# Side-chain replacements in a nanobody against a LuxR-type helix-turn-helix domain

The target was an HTH luxR-type domain-containing protein from Actinomycetes, possibly a single domain of it: MAESLSPREAEALSLVARGLTNAEIGRSLFIGETTVKTHLLRVFGKLGVSDRTAAVTTAMDRGLLNR

The starting binder was a 126-residue nanobody (VHH): EVQLQASGGGLVQAGGSLRLSCAASGRTSRLSVMAWFRQAPGKEREFVTAIFLRSGSTSYTDSVKGRFTISRDNAKNTVYLEMNSLKPEDTAVYYCATGDRDSPYGLLNEKSYNYWGQGTQVTVSS

Backbone model:
């Protein structure tokens, strides 16, 4: 499994880490909430996790994101 | 439609510090990530660090973590790379990069970025 998130996927996850909802992420990135959900589902698959909290924790543990 | 200007390189002794700048101009409103890559002589260009412009979150390659700090000034459309505790192996041409489209490639892959600066030389003497 590729361990690297695309720039858009990592961007979405970074906003999850800030506590934003999918709707808030969509507004911040100028994309629809459904598109945010699609990005996050791809993130979950790439990281081998099943939820938002695990995704953030895993990305930080692997050094993909800081803060 | 986006132009990047990297600057701030130079010659420094090991243990020294440098600050690089990357200024973006043109159609910057859709930019979301700014990254630094570097290319040492005889080597492939490699990812160094990135900052997500809306969240402020960062990513670093392991070899620079704790020594390099990326930051942003959104008002100036500029990112900075503060490089401390420099080592001879940090010698390279440093490029800033950004993109405005979805990519099938990962964050660390240079193919994910479609706008590139000219590069600025950093030389670290021992």

The site combined helical target residues, including P7, R8, A10, E11, S14, L15 and R18, with loop residues around L5, F30 and L64 to R67. The nanobody's CDR3 lay near the target's N-terminus, its CDR2 reached across the helix to the C-terminal loop, and its CDR1 touched P7 and E11. Numbering runs sequentially along each chain and follows no antibody scheme.

Every structure here, and every gain, loss or tie in binding, was computed rather than measured. Each step was compared with the parent sequence, meaning the best design up to that point.

## Step 1: D102K

D102K, in CDR3, was predicted to diminish binding sharply. The aspartate had formed a salt bridge with target R8, and the lysine variant could not be placed reliably on the target. Putting a positive charge beside an arginine probably turned attraction into repulsion. The starting design remained the parent sequence.

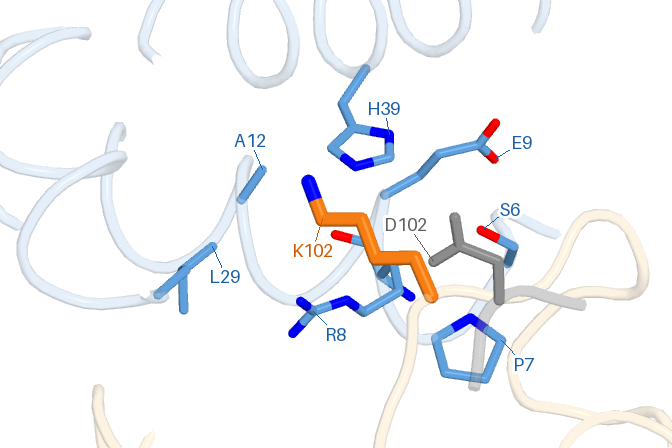
D102K overlaid on the parent pose near target R8, E9 and H39, with the old side chain gray, the new one orange and target residues blue. Here and below, any dashes link polar atoms that lie close in one sampled model; some don't hold up in repeat predictions, and the text doesn't count them.

## Step 2: F52D and S59T

With F52D and S59T in CDR2, predicted binding was greatly reduced. F52 had rested against target A10, E11 and L65, while S59 hydrogen-bonded to the backbone of target L64. No dependable pose emerged for the variant. Aspartate would remove a broad nonpolar surface and bring a negative charge near E11, a plausible cause, although the threonine may also have contributed. The pair was dropped.

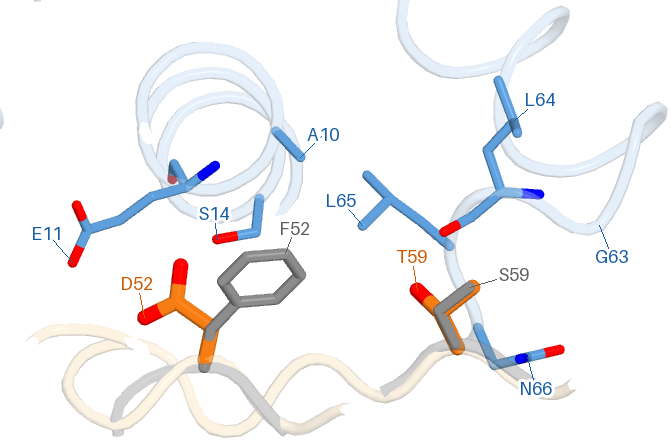
F52D and S59T overlaid on the parent pose, with target A10, E11, L64 and L65.

## Step 3: S32D and S59Y

Combining S32D in CDR1 with S59Y in CDR2 was predicted to diminish binding severely. The binder's serines had hydrogen-bonded to target E11 and the L64 backbone, respectively, and the variant's position was left uncertain. Aspartate would offer E11 a like charge in place of a donor, and tyrosine might be too long to preserve the backbone bond. Neither was kept.

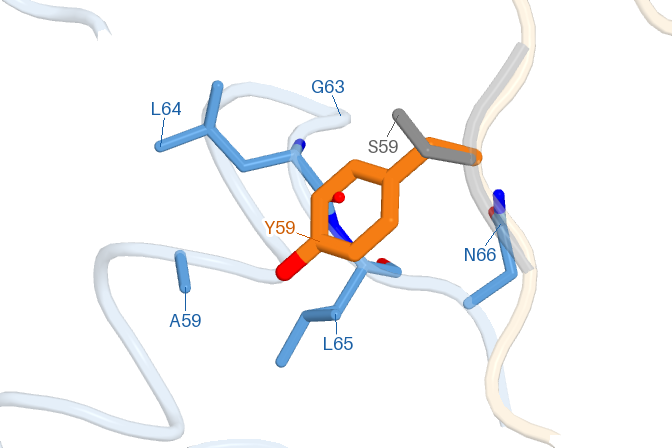
S59Y overlaid on the parent pose beside the target stretch from G63 to N66.

## Step 4: S57Y and Y105L

Predicted binding fell steeply with S57Y in CDR2 and Y105L in CDR3. S57 had only grazed target S14, R18, L65 and N66, and Y105 had brushed target S6 and P7. Those light contacts did not explain the loss, and the variant gave no trustworthy pose to inspect. The parent sequence stayed as it was.

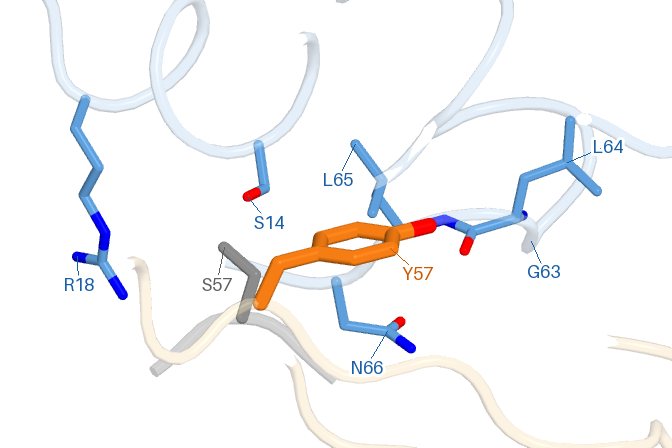
S57Y overlaid on the parent pose among target S14, R18, L65 and N66.

## Step 5: Y113R

For Y113R in CDR3, predicted binding was reduced. The tyrosine had made only glancing contact with target P7, and the arginine variant had no well-defined pose. The ring may have supported the shape of CDR3, but the contacts could not establish that. Y113 was retained.

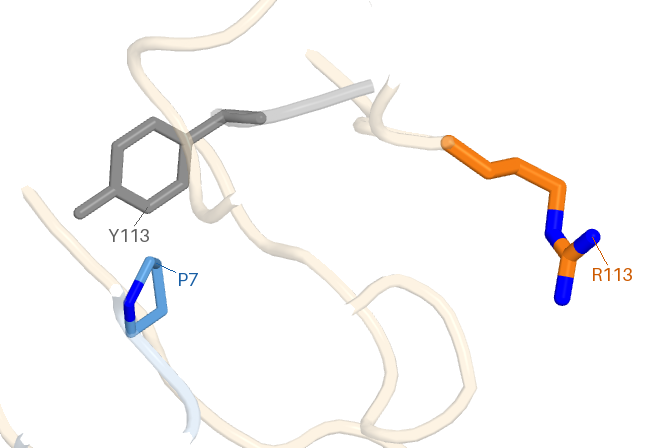
Y113R overlaid on the parent pose near target P7.

## Step 6: F52Y and L107V

F52Y in CDR2 together with L107V in CDR3 greatly reduced predicted binding. F52 had covered target A10, E11 and L65. L107 had packed against target P7 and shared a backbone-to-backbone hydrogen bond with target L5.

The variant's placement was unreliable. Tyrosine might have pushed a hydroxyl into a snug, largely nonpolar space, or the shorter valine might have covered P7 less well. Both replacements were discarded.

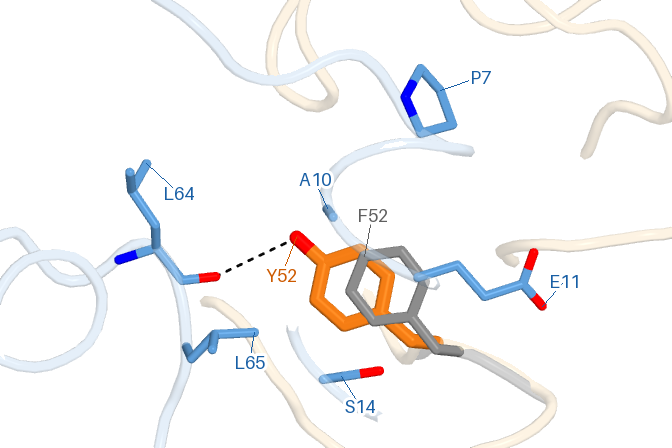
F52Y with target A10, E11, S14 and L65.

## Step 7: R54K and S55Q

The CDR2 pair R54K and S55Q was predicted to diminish binding strongly. R54 had made a salt bridge with target E11 and a hydrogen bond to the target S28 backbone. S55 had fitted against target S14 and L15, hydrogen-bonding to S14 and, through its own backbone, to target R18.

No convincing complex was obtained. Lysine keeps the charge but cannot bridge partners as arginine's guanidinium does, and glutamine needs more room than serine, so either could have been responsible. Neither went forward.

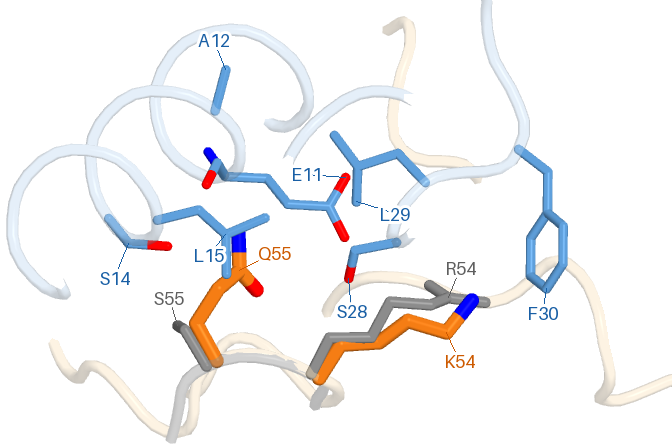
R54K and S55Q overlaid on the parent pose, with target E11, S14, L15 and S28.

## Step 8: S55T and L107I

Predicted binding was much reduced by S55T and L107I. Whether the old contacts survived, from S55 to target S14, L15 and R18 and from L107 to target L5 and P7, was unclear because the pose was uncertain. Both replacements look conservative, yet each adds a branch at the beta carbon, which could crowd a close fit next to the backbone. The parent sequence was kept.

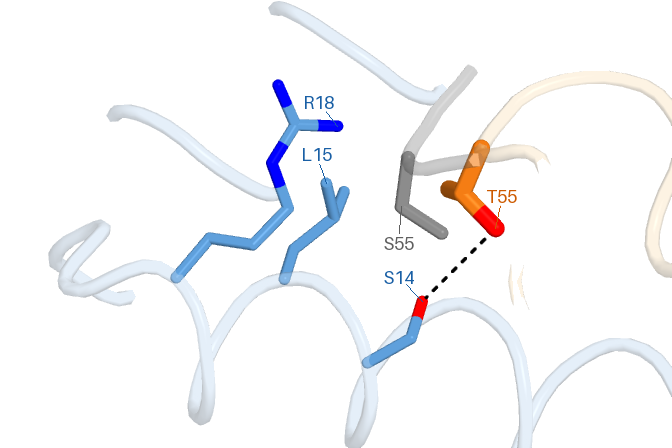
S55T beside target S14, L15 and R18.

## Step 9: S55P

On its own, S55P was predicted to diminish binding heavily. The variant found no reliable pose. Proline lacks the hydroxyl that bonded to target S14, and it constrains the backbone that bonded to target R18. Taken with the glutamine and threonine variants, this suggested a tight spot suited to serine, though only proline was tested alone. S55 stayed.

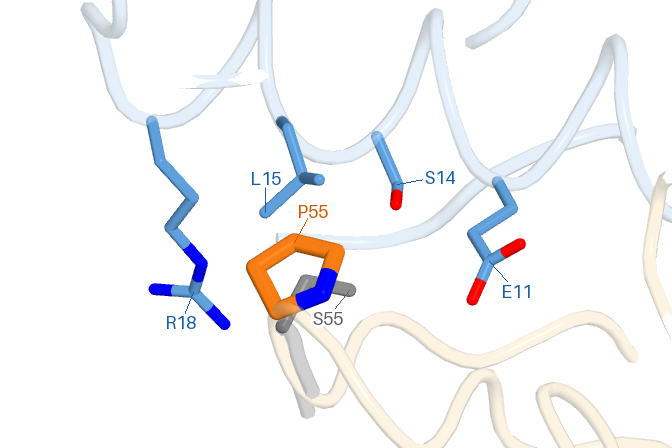
S55P overlaid on the parent pose near target E11, S14, L15 and R18.

## Step 10: S103T and L107F

With S103T and L107F in CDR3, predicted binding was improved. T103 skimmed target S6 and P7 much as serine had. F107 preserved the backbone hydrogen bond to target L5 and extended its packing from P7 alone to L5, P7 and A10. Binder D102 also gained packing against target R8.

A flat ring plausibly suits this nonpolar patch, but this step could not separate the two replacements. Both entered the parent sequence.

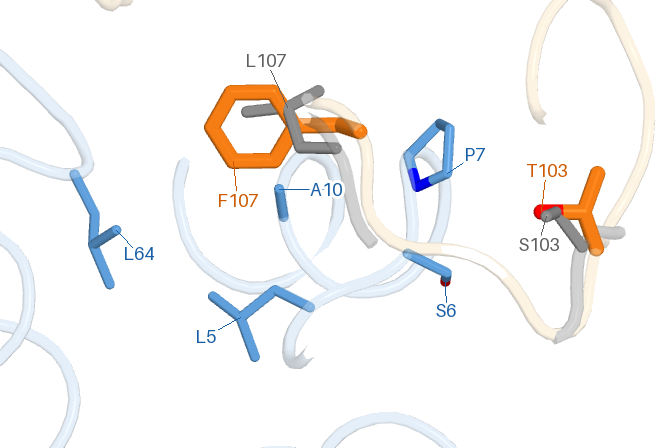
S103T and L107F with target L5, S6, P7 and A10.

## Step 11: L108M and N109D

L108M and N109D, also in CDR3, were predicted to boost binding. Neither position touched the target consistently before or after, and binder D102 lost its packing against target R8. The contacts therefore did not account for the gain, although an indirect effect on loop shape was possible. Both were carried forward.

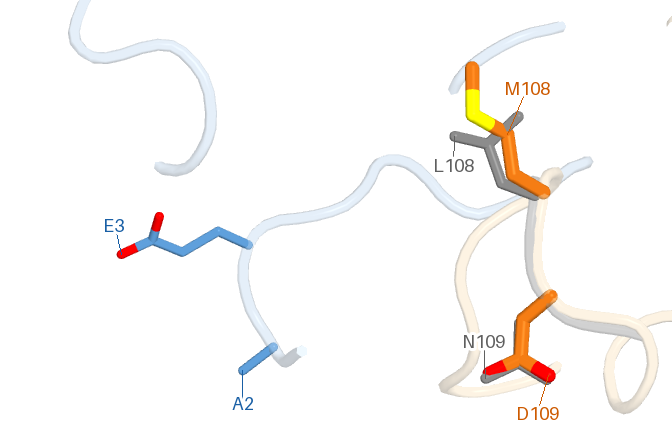
L108M and N109D with target A2 and E3.

## Step 12: S57F

The single CDR2 replacement S57F was predicted to boost binding substantially. Serine had only brushed target S14, R18, N66 and R67. Phenylalanine packed against all of these and also reached target A17, M60 and L65. Elsewhere, binder R30 gained packing against target F30, and binder S32 regained its hydrogen bond to target E11.

The ring apparently filled an underused hollow between the helix and the target's C-terminal region. Tyrosine had fared very differently here in step 4, but it carried an extra hydroxyl, came with Y105L and sat in an earlier parent sequence, so that result did not rule out aromatic rings. F57 was adopted.

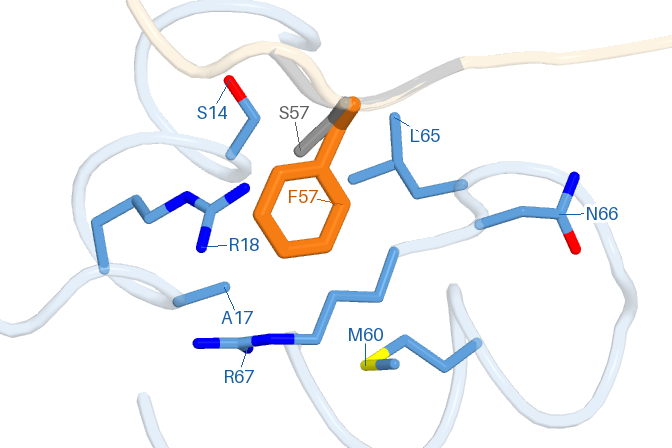
S57F among target S14, A17, R18, M60, L65, N66 and R67.

## Step 13: R30M and G106L

Predicted binding dropped sharply with R30M in CDR1 and G106L in CDR3. Binder R30 had lain against target F30, while G106 sat lightly alongside target S4 to P7. The variant could not be positioned with confidence. Methionine cannot make a cation-pi interaction with an aromatic ring, and leucine might have crowded the target or distorted the loop just before F107. Neither was retained.

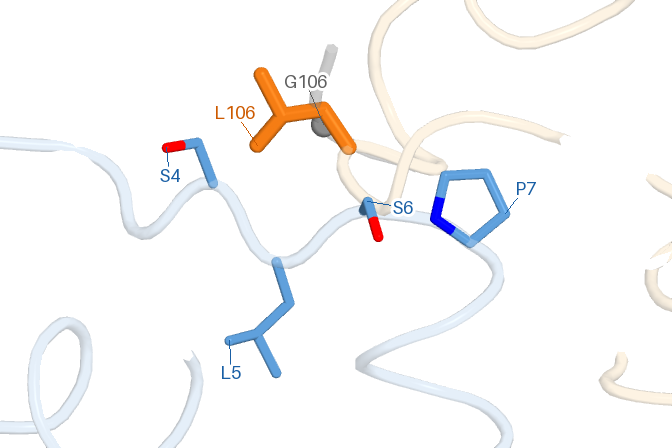
G106L overlaid on the parent pose beside target S4, L5, S6 and P7.

## Step 14: D102Y and Y105S

For D102Y with Y105S in CDR3, predicted binding was greatly reduced. D102 had been resting against target R8 again, whereas Y102 packed against target S6, R8, E9 and H39 and hydrogen-bonded to target E9 and R42. S105 grazed target L5, S6 and P7 as tyrosine had, and binder R54 lost its packing against target S28.

A wider set of contacts thus did not mean a better design. Losing the negative charge near R8, or the ring at position 105, may have outweighed them. The parent sequence was unchanged.

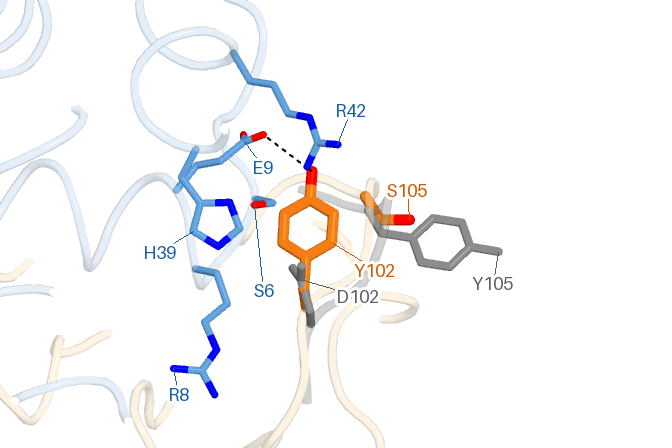
D102Y and Y105S with target S6, R8, E9, H39 and R42.

## Step 15: F107L

The reversion F107L was predicted to diminish binding. Leucine kept the backbone hydrogen bond to target L5 and the packing on P7, but gave up packing against L5 and A10. This isolated the benefit of phenylalanine and suggested that its broader coverage contributed to the gain in step 10. F107 stayed.

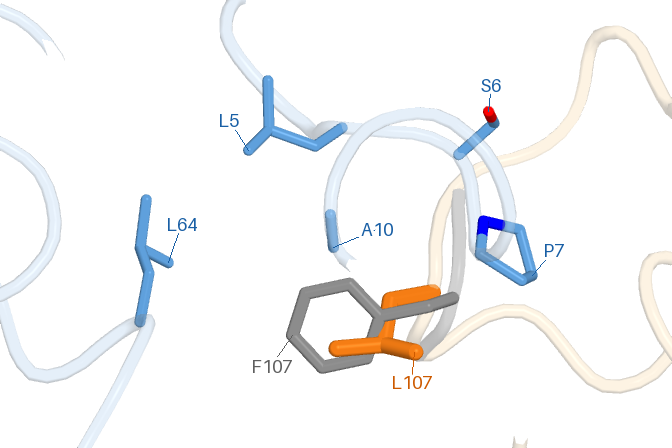
F107L beside target L5, P7 and A10.

## Step 16: S29G and G56S

With S29G in CDR1 and G56S in CDR2, predicted binding was essentially unchanged. Before and after, binder position 29 only brushed target F30, and position 56 only brushed target R18. Exchanging small residues at these marginal contacts seemed to matter little, and the parent sequence was kept.

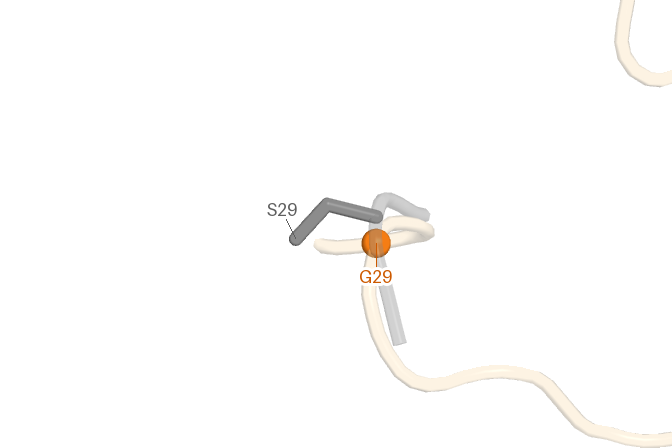
A close-up of S29G, with no target residue near enough to be drawn.

## The final design

The best design came from step 12 and carried S57F, S103T, L107F, L108M and N109D: EVQLQASGGGLVQAGGSLRLSCAASGRTSRLSVMAWFRQAPGKEREFVTAIFLRSGFTSYTDSVKGRFTISRDNAKNTVYLEMNSLKPEDTAVYYCATGDRDTPYGFMDEKSYNYWGQGTQVTVSS

Its predicted binding was greatly improved over the start, and its interface was modelled with confidence.

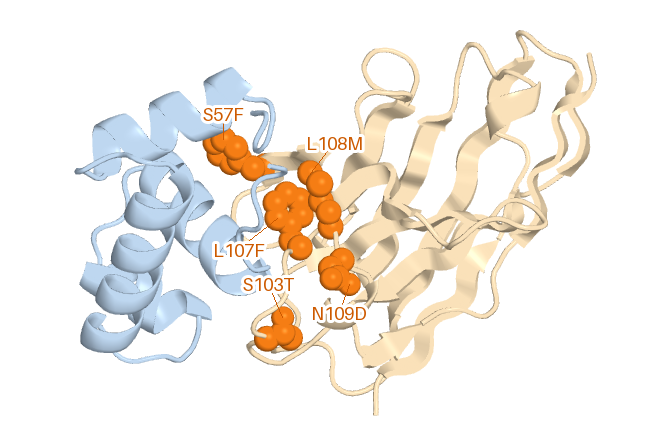
The whole final complex, with the target pale blue, the binder pale orange and side chains that differ from the start shown as orange spheres.

## What this target wants from a binder

The predictions favored phenylalanine at three binder positions: F57 between the target's helix and its M60 and L65 region, F107 over target L5, P7 and A10, and F52 against target A10, E11 and L65. Single replacements supported the first two, while F52 was only changed in pairs.

Around those rings, the models favored keeping the polar contacts. Small serines at binder positions 32, 55 and 59 bonded to target E11, S14 and the L64 backbone, respectively. Binder R54 reached the target S28 backbone, and the backbones of binder T58 and F107 paired with target N66 and L5. Binder R30 lay against target F30, and an acidic residue at position 102 suited target R8. Binder Y113 was worth keeping and the M108/D109 pair helped, both for reasons the contacts did not reveal.

The predictions argued most directly against lysine at 102, proline at 55 and arginine at 113. Paired replacements also cautioned against acids near target E11, larger residues at 55, 59 or 106, beta-branched residues at 107, and removing the tyrosine at 105.